Biochemist: The target is an archaeal V-type H+-transporting ATPase subunit F.

Its sequence is: MKVYAVGGATFVNGFILAGAEGVAVNTPEEAFKTIKELMGRPDVGLIIVSEDLSEKFRDELNDLRARKPTPLVYELSPPVGAPRKIDYRKLLRSVLGV

The starting minibinder is: SFALIFIAVKVMEAMAEHKPSMSRKERQIYIDVLKVLLKIVKEVLKNVKLSKVEREHYEKLREVLEELIEAIEEAMAQ

Predicted starting complex, target first:
Amino acid sequence: MKVYAVGGATFVNGFILAGAEGVAVNTPEEAFKTIKELMGRPDVGLIIVSEDLSEKFRDELNDLRARKPTPLVYELSPPVGAPRKIDYRKLLRSVLGV
Amino acid sequence: SFALIFIAVKVMEAMAEHKPSMSRKERQIYIDVLKVLLKIVKEVLKNVKLSKVEREHYEKLREVLEELIEAIEEAMAQ
């Protein structure tokens, strides 16, 4: 199972250095084409797309998401600071149902 | 950066939200994604220069992902 990042070279390189897969694209049209290709692959579980690209095709992307429960597709804006409200233990309990 | 933290949190939130209706195949996909995320988190902790705050968050995330994956795999073995 693979995790793919789709976005500009800087966005993607950050994820590749962390050990994810990546496809560098320059336009929203290239991004959407790439996402559709990746969604057709059974070995892809998660697609992370740069939000500055995906906002241009968000309606079309939402239509695709509604048809398939997997892969997960998340739009990500650049990080702006430390997450201050994450209770990791509560999140763990929530997933486990306890 | 905190990008992986946000992504991992979102995956876990999605898993918690869909848990009652999740098929066995869908559950396995989520588990496999969590395993890839855990691998990536470990590489970040090993190889990436992190601030004190970043390292604290990645260490907590690593611990939670390990506990979560182990618990789910144990439950599925029964």
């Amino acid at each position: 199972m693979k995790v793919y990042a789709v976005g500009g070279a800087t966005f993607v390189n950050g994820f590749i250095l962390a050990g994810a897969e990546g496809v560098a694209v320059n336009t929203p049209e290239e991004a959407f084409k790439t996402i559709k290709e990746l969604m057709g692959r059974p070995d892809v579980g998660l697609i992370i797309v740069s939000e500055d690209l995906s906002e241009k095709f968000r309606d079309e992307l939402n239509d695709l998401r509604a048809r398939k429960p997997t892969p997960l597709v998340y739009e990500l804006s650049p990080p702006v600071g430390a997450p201050r409200k994450i209770d990791y233990r509560k999140l763990l309990r929530s997933v486990l149902g306890v | 950066s905190f990008a992986l933290i946000f992504i991992a949190v979102k995956v876990m939130e999605a898993m918690a939200e869909h848990k009652p209706s999740m098929s066995r195949k869908e559950r396995q996909i989520y588990i496999d994604v969590l395993k890839v995320l855990l691998k990536i988190v470990k590489e970040v902790l090993k190889n990436v220069k992190l601030s004190k705050v970043e390292r604290e968050h990645y260490e907590k995330l690593r611990e939670v992902l390990e506990e979560l994956i182990e618990a789910i795999e144990e439950a599925m073995a029964q």

None of these binders has been made or assayed, so all structures and binding effects are predictions.

What does mutating the binder's Ala71 to Glu do?

Structural biologist: Computed binding is essentially unchanged. Either side chain on helix 3 rests against target Leu96. Elsewhere, binder Glu63 loses its salt bridge to target Arg89. The starting design remains the parent, the best so far, on which each step builds.

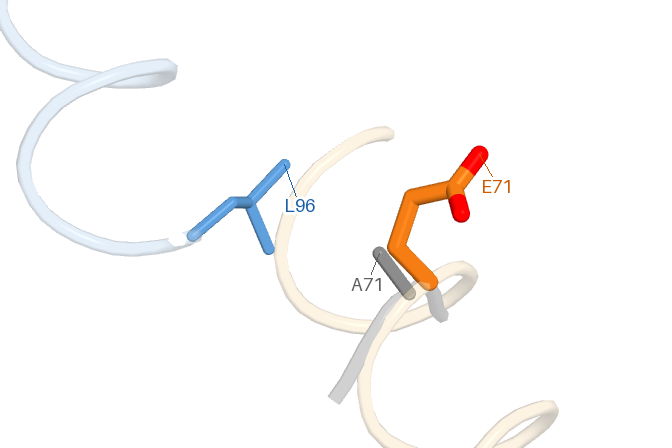
Ala71 to Glu beside target Leu96, with the old side chain gray, the new one orange and target residues blue. Only one of the repeated predictions is pictured each time, with dashes for its possible hydrogen bonds; the text goes by what most predictions agree on, which may be fewer bonds.

Biochemist: What about Lys10 to Ile, Ala16 to Asn and Val53 to Asn together?

Structural biologist: The combination is predicted to weaken binding and is dropped. In the parent, Lys10 on helix 1 lies against target Tyr74, with a backbone hydrogen bond, and Ala16 meets target Ser94 and Val95. Val53 on helix 3 grazes target Ala82. The variant cannot be placed reliably on the target, so its contacts are unknown, and no single mutation can be blamed.

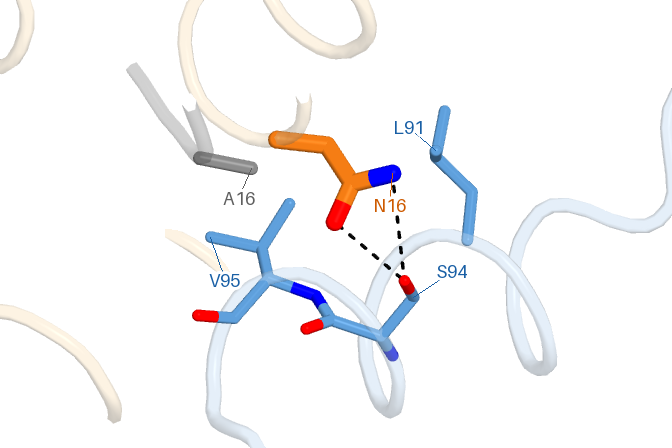
Ala16 to Asn, with target Leu91, Ser94 and Val95.

Biochemist: And Val33 to Ile, on helix 2?

Structural biologist: The calculation has no real preference, so the parent stays. Isoleucine keeps valine's contacts with target Gly45 and Leu46 and also reaches Leu72. Binder Val11 loses that same leucine, so one contact may simply replace another. Binder Glu63 also loses its salt bridge.

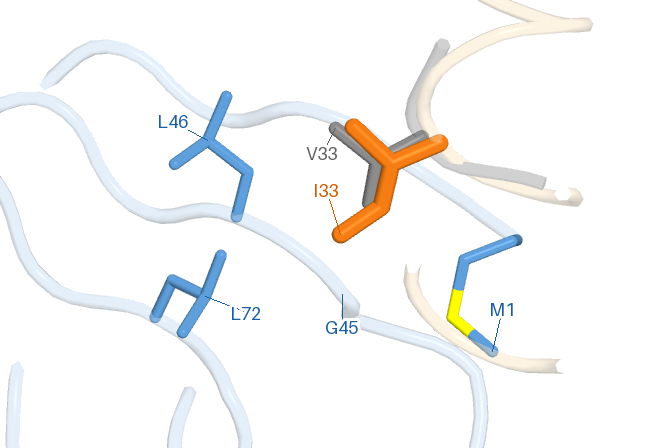
Val33 to Ile among target Met1, Gly45, Leu46 and Leu72.

Biochemist: How does Ile40 to Met fare?

Structural biologist: Computed binding goes up sharply, and this becomes the parent. Isoleucine on helix 2 sits against target Ala18, Gly19 and Ala20; methionine keeps both alanines and trades Gly19 for Val3. Its longer, flexible, unbranched chain probably fits this nonpolar patch better. Binder Ala3 also gains contact with target Phe15, and binder Val36 with target Met1.

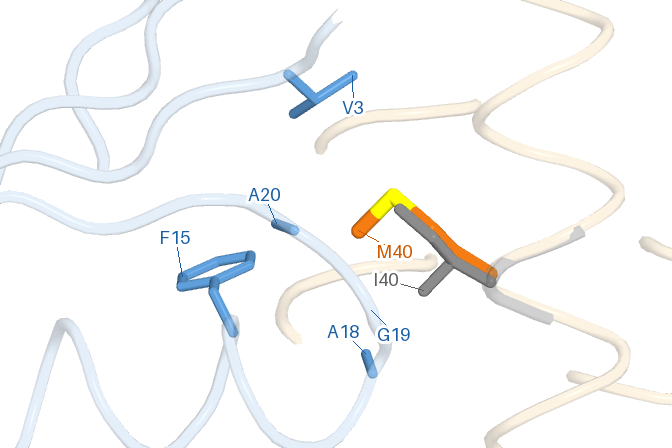
Ile40 to Met, with target Val3, Phe15, Ala18, Gly19 and Ala20.

Biochemist: What happens with Val44 to Arg?

Structural biologist: It is disfavored by the calculation, and valine stays. Valine on helix 2 covers target Ala18, whereas arginine finds no stable partner, and binder Val36 loses target Met1. A long, charged side chain seems a poor match for this small hydrophobic contact.

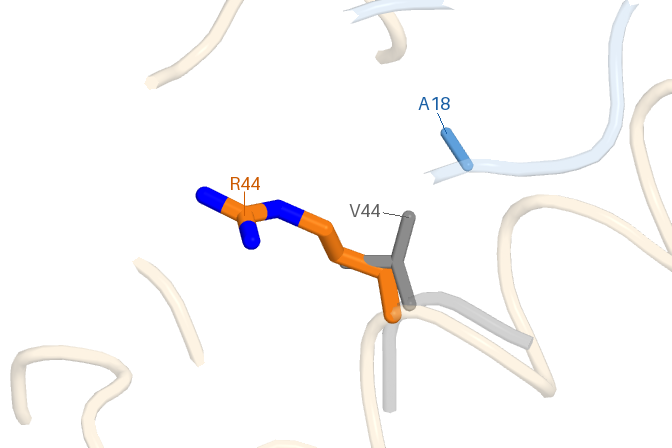
Val44 to Arg near target Ala18.

Biochemist: On helix 3, what about His57 to Val?

Structural biologist: That is predicted to weaken binding greatly, so it is set aside. Histidine touches target Pro83 and Tyr88 and hydrogen-bonds to the tyrosine. Valine, short and nonpolar, keeps only the proline. Losing Tyr88 is the likely cost, although several other contacts also shift.

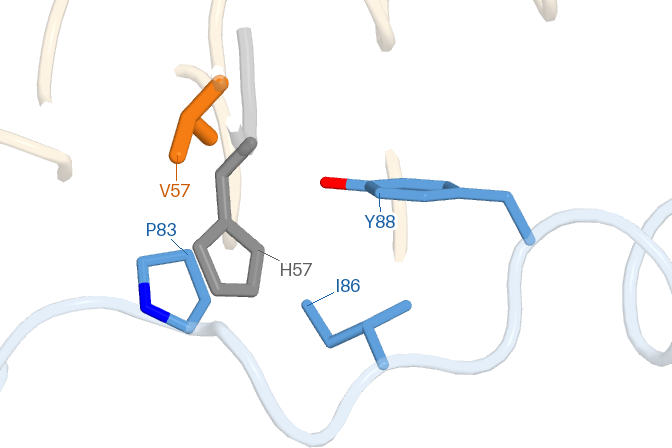
His57 to Val, with target Pro83, Ile86 and Tyr88.

Biochemist: Suppose a step combines Glu13 to Asp, Met40 to Ser and Val64 to Ile?

Structural biologist: Computed binding goes down steeply, and the parent stands. Serine gives up methionine's packing against target Val3, Ala18 and Ala20, merely brushing Ala18 and Gly19. Binder Ile64 keeps target Tyr88 but loses Leu92, while either acid at position 13 hardly reaches target Leu91. The small, polar serine is a plausible cause, but this step does not isolate it.

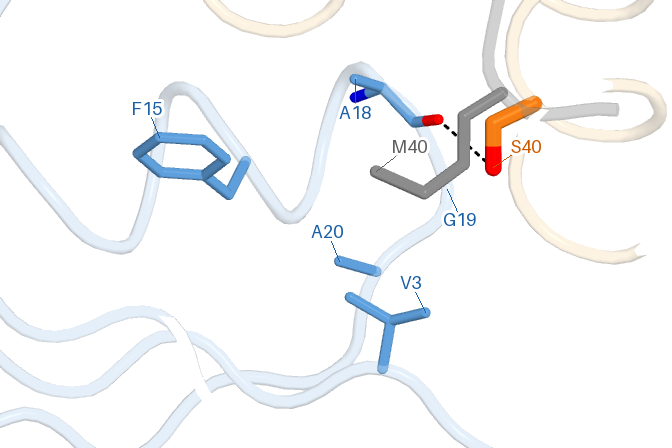
Met40 to Ser, with target Val3, Phe15, Ala18, Gly19 and Ala20.

Biochemist: What does the charge reversal Lys60 to Glu do?

Structural biologist: Predicted binding stays about level, and lysine is retained. Both residues lean on target Tyr88 from helix 3, which suggests that this contact depends more on the side chain's carbon stem than on its charge.

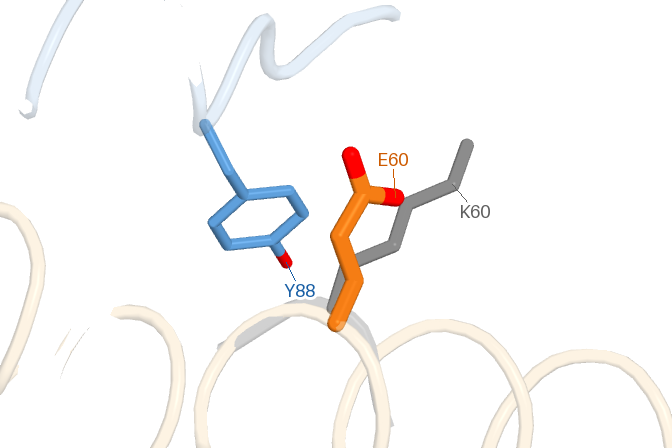
Lys60 to Glu beside target Tyr88.

Biochemist: And Asp32 to Ala?

Structural biologist: The calculation disfavors it, so aspartate stays. Either residue on helix 2 contacts target Met1. Binder Met12 loses target Val95 and binder Val36 loses target Met1, while binder Lys10 gains a backbone hydrogen bond to target Tyr74. The contacts at position 32 itself do not explain the result.

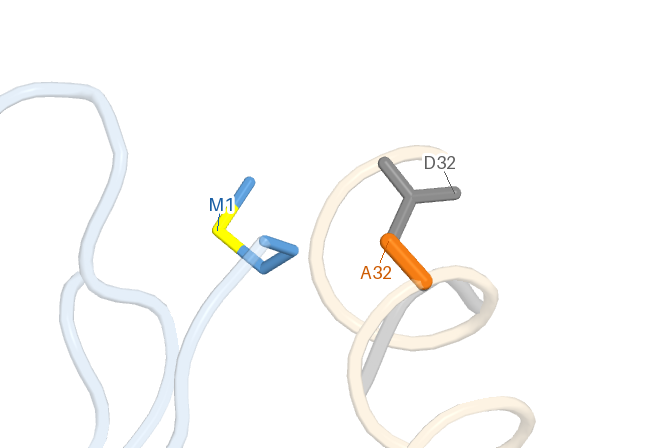
Asp32 to Ala beside target Met1.

Biochemist: One helical turn along, what about Val36 to Tyr?

Structural biologist: Computed binding falls a long way, and the mutation is dropped. Tyrosine keeps valine's contacts with target Met1 and Val3 and adds a hydrogen bond to the backbone of target Gly19. The contacts give no clear cause, though the bulky ring may disturb how the helices sit: target Leu72 passes from binder Val11 to Val33.

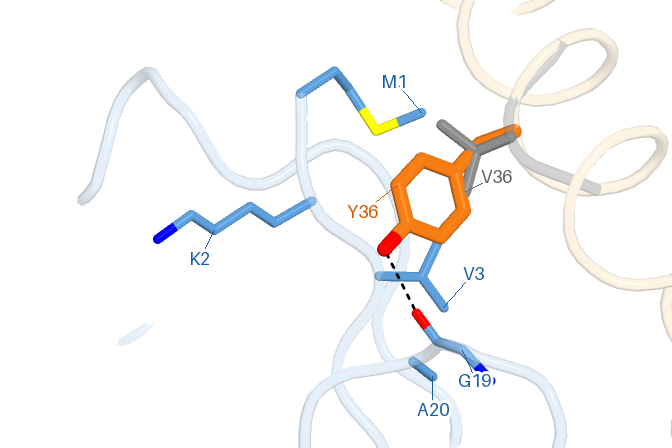
Val36 to Tyr, with target Met1, Lys2, Val3, Gly19 and Ala20.

Biochemist: How about Ala14 to Asp, on helix 1?

Structural biologist: It is predicted to strengthen binding and joins Met40 in the new parent. Alanine scarcely reaches target Tyr74, whereas aspartate hydrogen-bonds to it. A carboxylate is a good acceptor for a tyrosine hydroxyl, which probably explains the gain. Among other shifts, binder Ile29 picks up target Pro69 and Leu72.

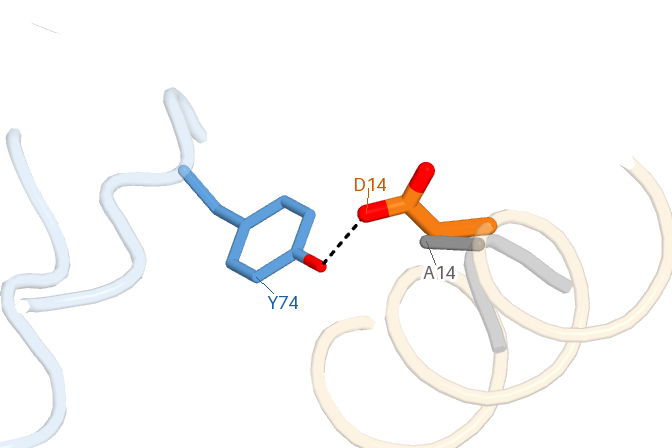
Ala14 to Asp beside target Tyr74.

Biochemist: What comes of Lys10 to Tyr?

Structural biologist: It is strongly disfavored by the calculation, so lysine stays. Both residues lie against target Tyr74, and the new ring adds a hydrogen bond to the backbone of target Val73. However, binder Asp14 loses its bond to Tyr74, binder Val11 loses its contact there, and binder Ile7 leaves target Leu76. The ring may crowd out more valuable interactions.

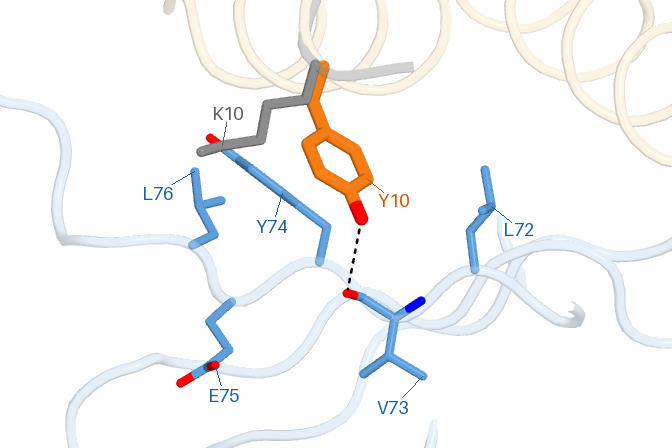
Lys10 to Tyr, with target residues Leu72 through Leu76.

Biochemist: What about Glu43 to Asn, Ile72 to Leu and Ala75 to Glu in one step?

Structural biologist: Computed binding goes up, and all three enter the parent. On helix 3, binder Leu72 settles against target Leu96, which isoleucine only grazes, and binder Glu75 brushes it where alanine has no lasting contact. On helix 2, Asn43 skims target Ala18, as glutamate does, and also Gly19. Closer leucine packing may help, but the credit belongs to the set.

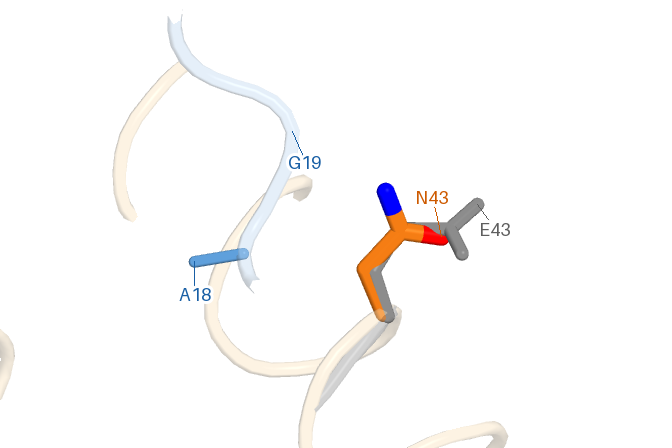
Glu43 to Asn near target Ala18 and Gly19.

Biochemist: Returning to position 57, what does His57 to Glu do?

Structural biologist: It makes little difference to predicted binding, and histidine is kept. Glutamate preserves the contacts with target Pro83 and Tyr88, including the hydrogen bond to the tyrosine. Taken with the valine result, this suggests that reaching and bonding to Tyr88 matters more than having a ring.

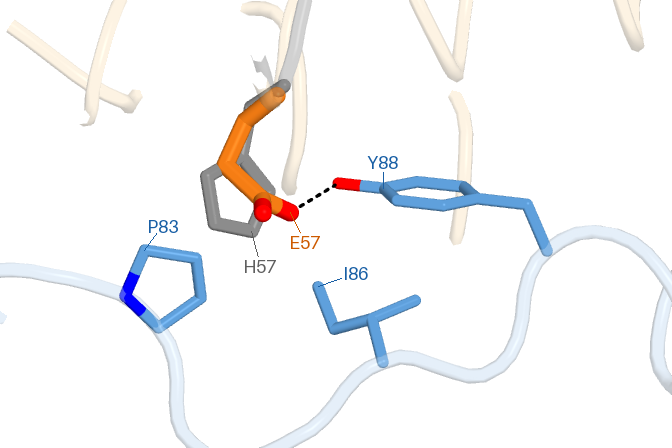
His57 to Glu, with target Pro83, Ile86 and Tyr88.

Biochemist: And Lys10 to Arg?

Structural biologist: Computed binding holds steady, leaving the parent unchanged. Arginine lies along target Tyr74 as lysine does and adds a hydrogen bond to the backbone of target Glu75, with no evident benefit. Unlike tyrosine, it leaves neighboring contacts intact, perhaps because it is slender and flexible.

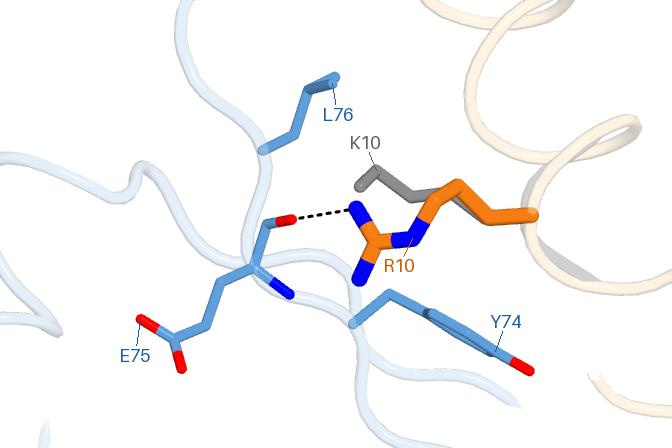
Lys10 to Arg, with target Tyr74, Glu75 and Leu76.

Biochemist: How do Asp32 to Ser, Met40 to Ile and Glu67 to Phe do together?

Structural biologist: They are predicted to weaken binding and are not kept. Ser32 contacts target Met1 more fully than aspartate, and Ile40 adds target Ala20 to Val3 and Ala18. Phe67 on helix 3 exchanges a salt bridge with target Arg89 for packing against target Leu92 and Leu96. Binder Ile7 also loses target Phe15. The earlier preference for methionine makes position 40 a suspect, but the effects cannot be separated.

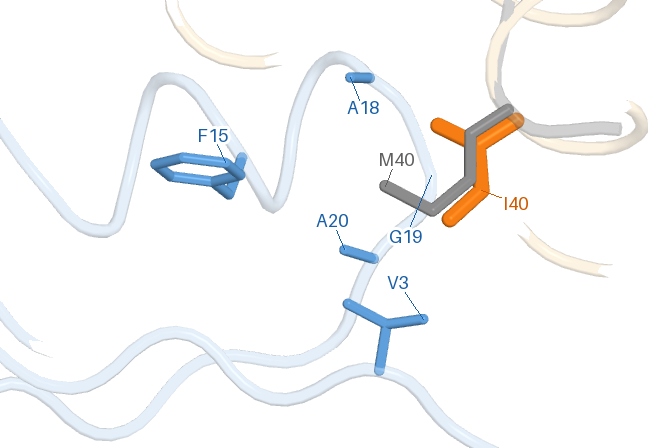
Met40 to Ile, with target Val3, Phe15, Ala18, Gly19 and Ala20.

Biochemist: What about Lys60 to Arg?

Structural biologist: The calculation rates the two about equally, so lysine stays. Each rests on target Tyr88 and puts a positive charge near target Arg89, so any repulsion presumably persists.

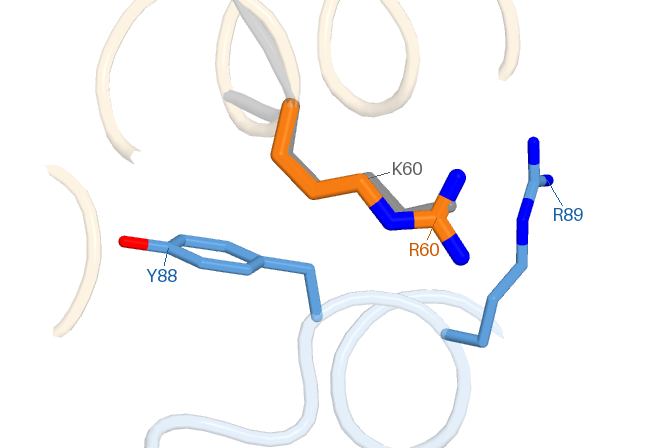
Lys60 to Arg beside target Tyr88 and Arg89.

Biochemist: Which design comes out best overall?

Structural biologist: The one carrying Ala14 to Asp, Ile40 to Met, Glu43 to Asn, Ile72 to Leu and Ala75 to Glu. Its computed binding is far stronger than the starting design's, and its interface is modelled with confidence.

Its sequence is: SFALIFIAVKVMEDMAEHKPSMSRKERQIYIDVLKVLLKMVKNVLKNVKLSKVEREHYEKLREVLEELIEALEEEMAQ

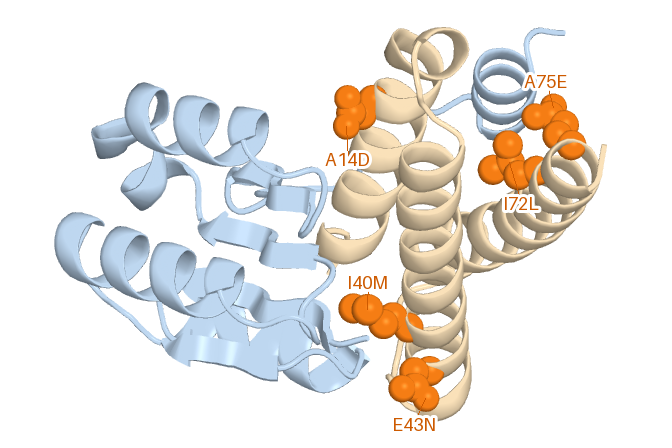
The final complex, with the target pale blue, the binder pale orange and side chains that differ from the start as orange spheres.

Biochemist: So what does this target want from a binder?

Structural biologist: The predictions favor a broad hydrophobic face across three helices, with a hydrogen-bond partner for each of two target tyrosines. On helix 1, Ile7 covers target Phe15, Ile48 and Leu76, while target Tyr74 is best served by Asp14 and a flexible lysine or arginine at position 10. On helix 2, they favor methionine at 40 against target Val3 and Ala18, flanked by compact valines at 36 and 44. On helix 3, histidine or glutamate at 57 bonds to target Tyr88, and leucines at 68 and 72 cover target Leu96, though 72 is supported only as part of a set. Binder positions 33, 60 and 71 tolerate the substitutions tried.

The predictions argue against tyrosine at 10 or 36, arginine at 44, valine at 57, alanine at 32 and shorter side chains at 40. They also suggest judging a new hydrogen bond by what happens around it, since adding one can accompany a gain, no change or a large loss in computed binding.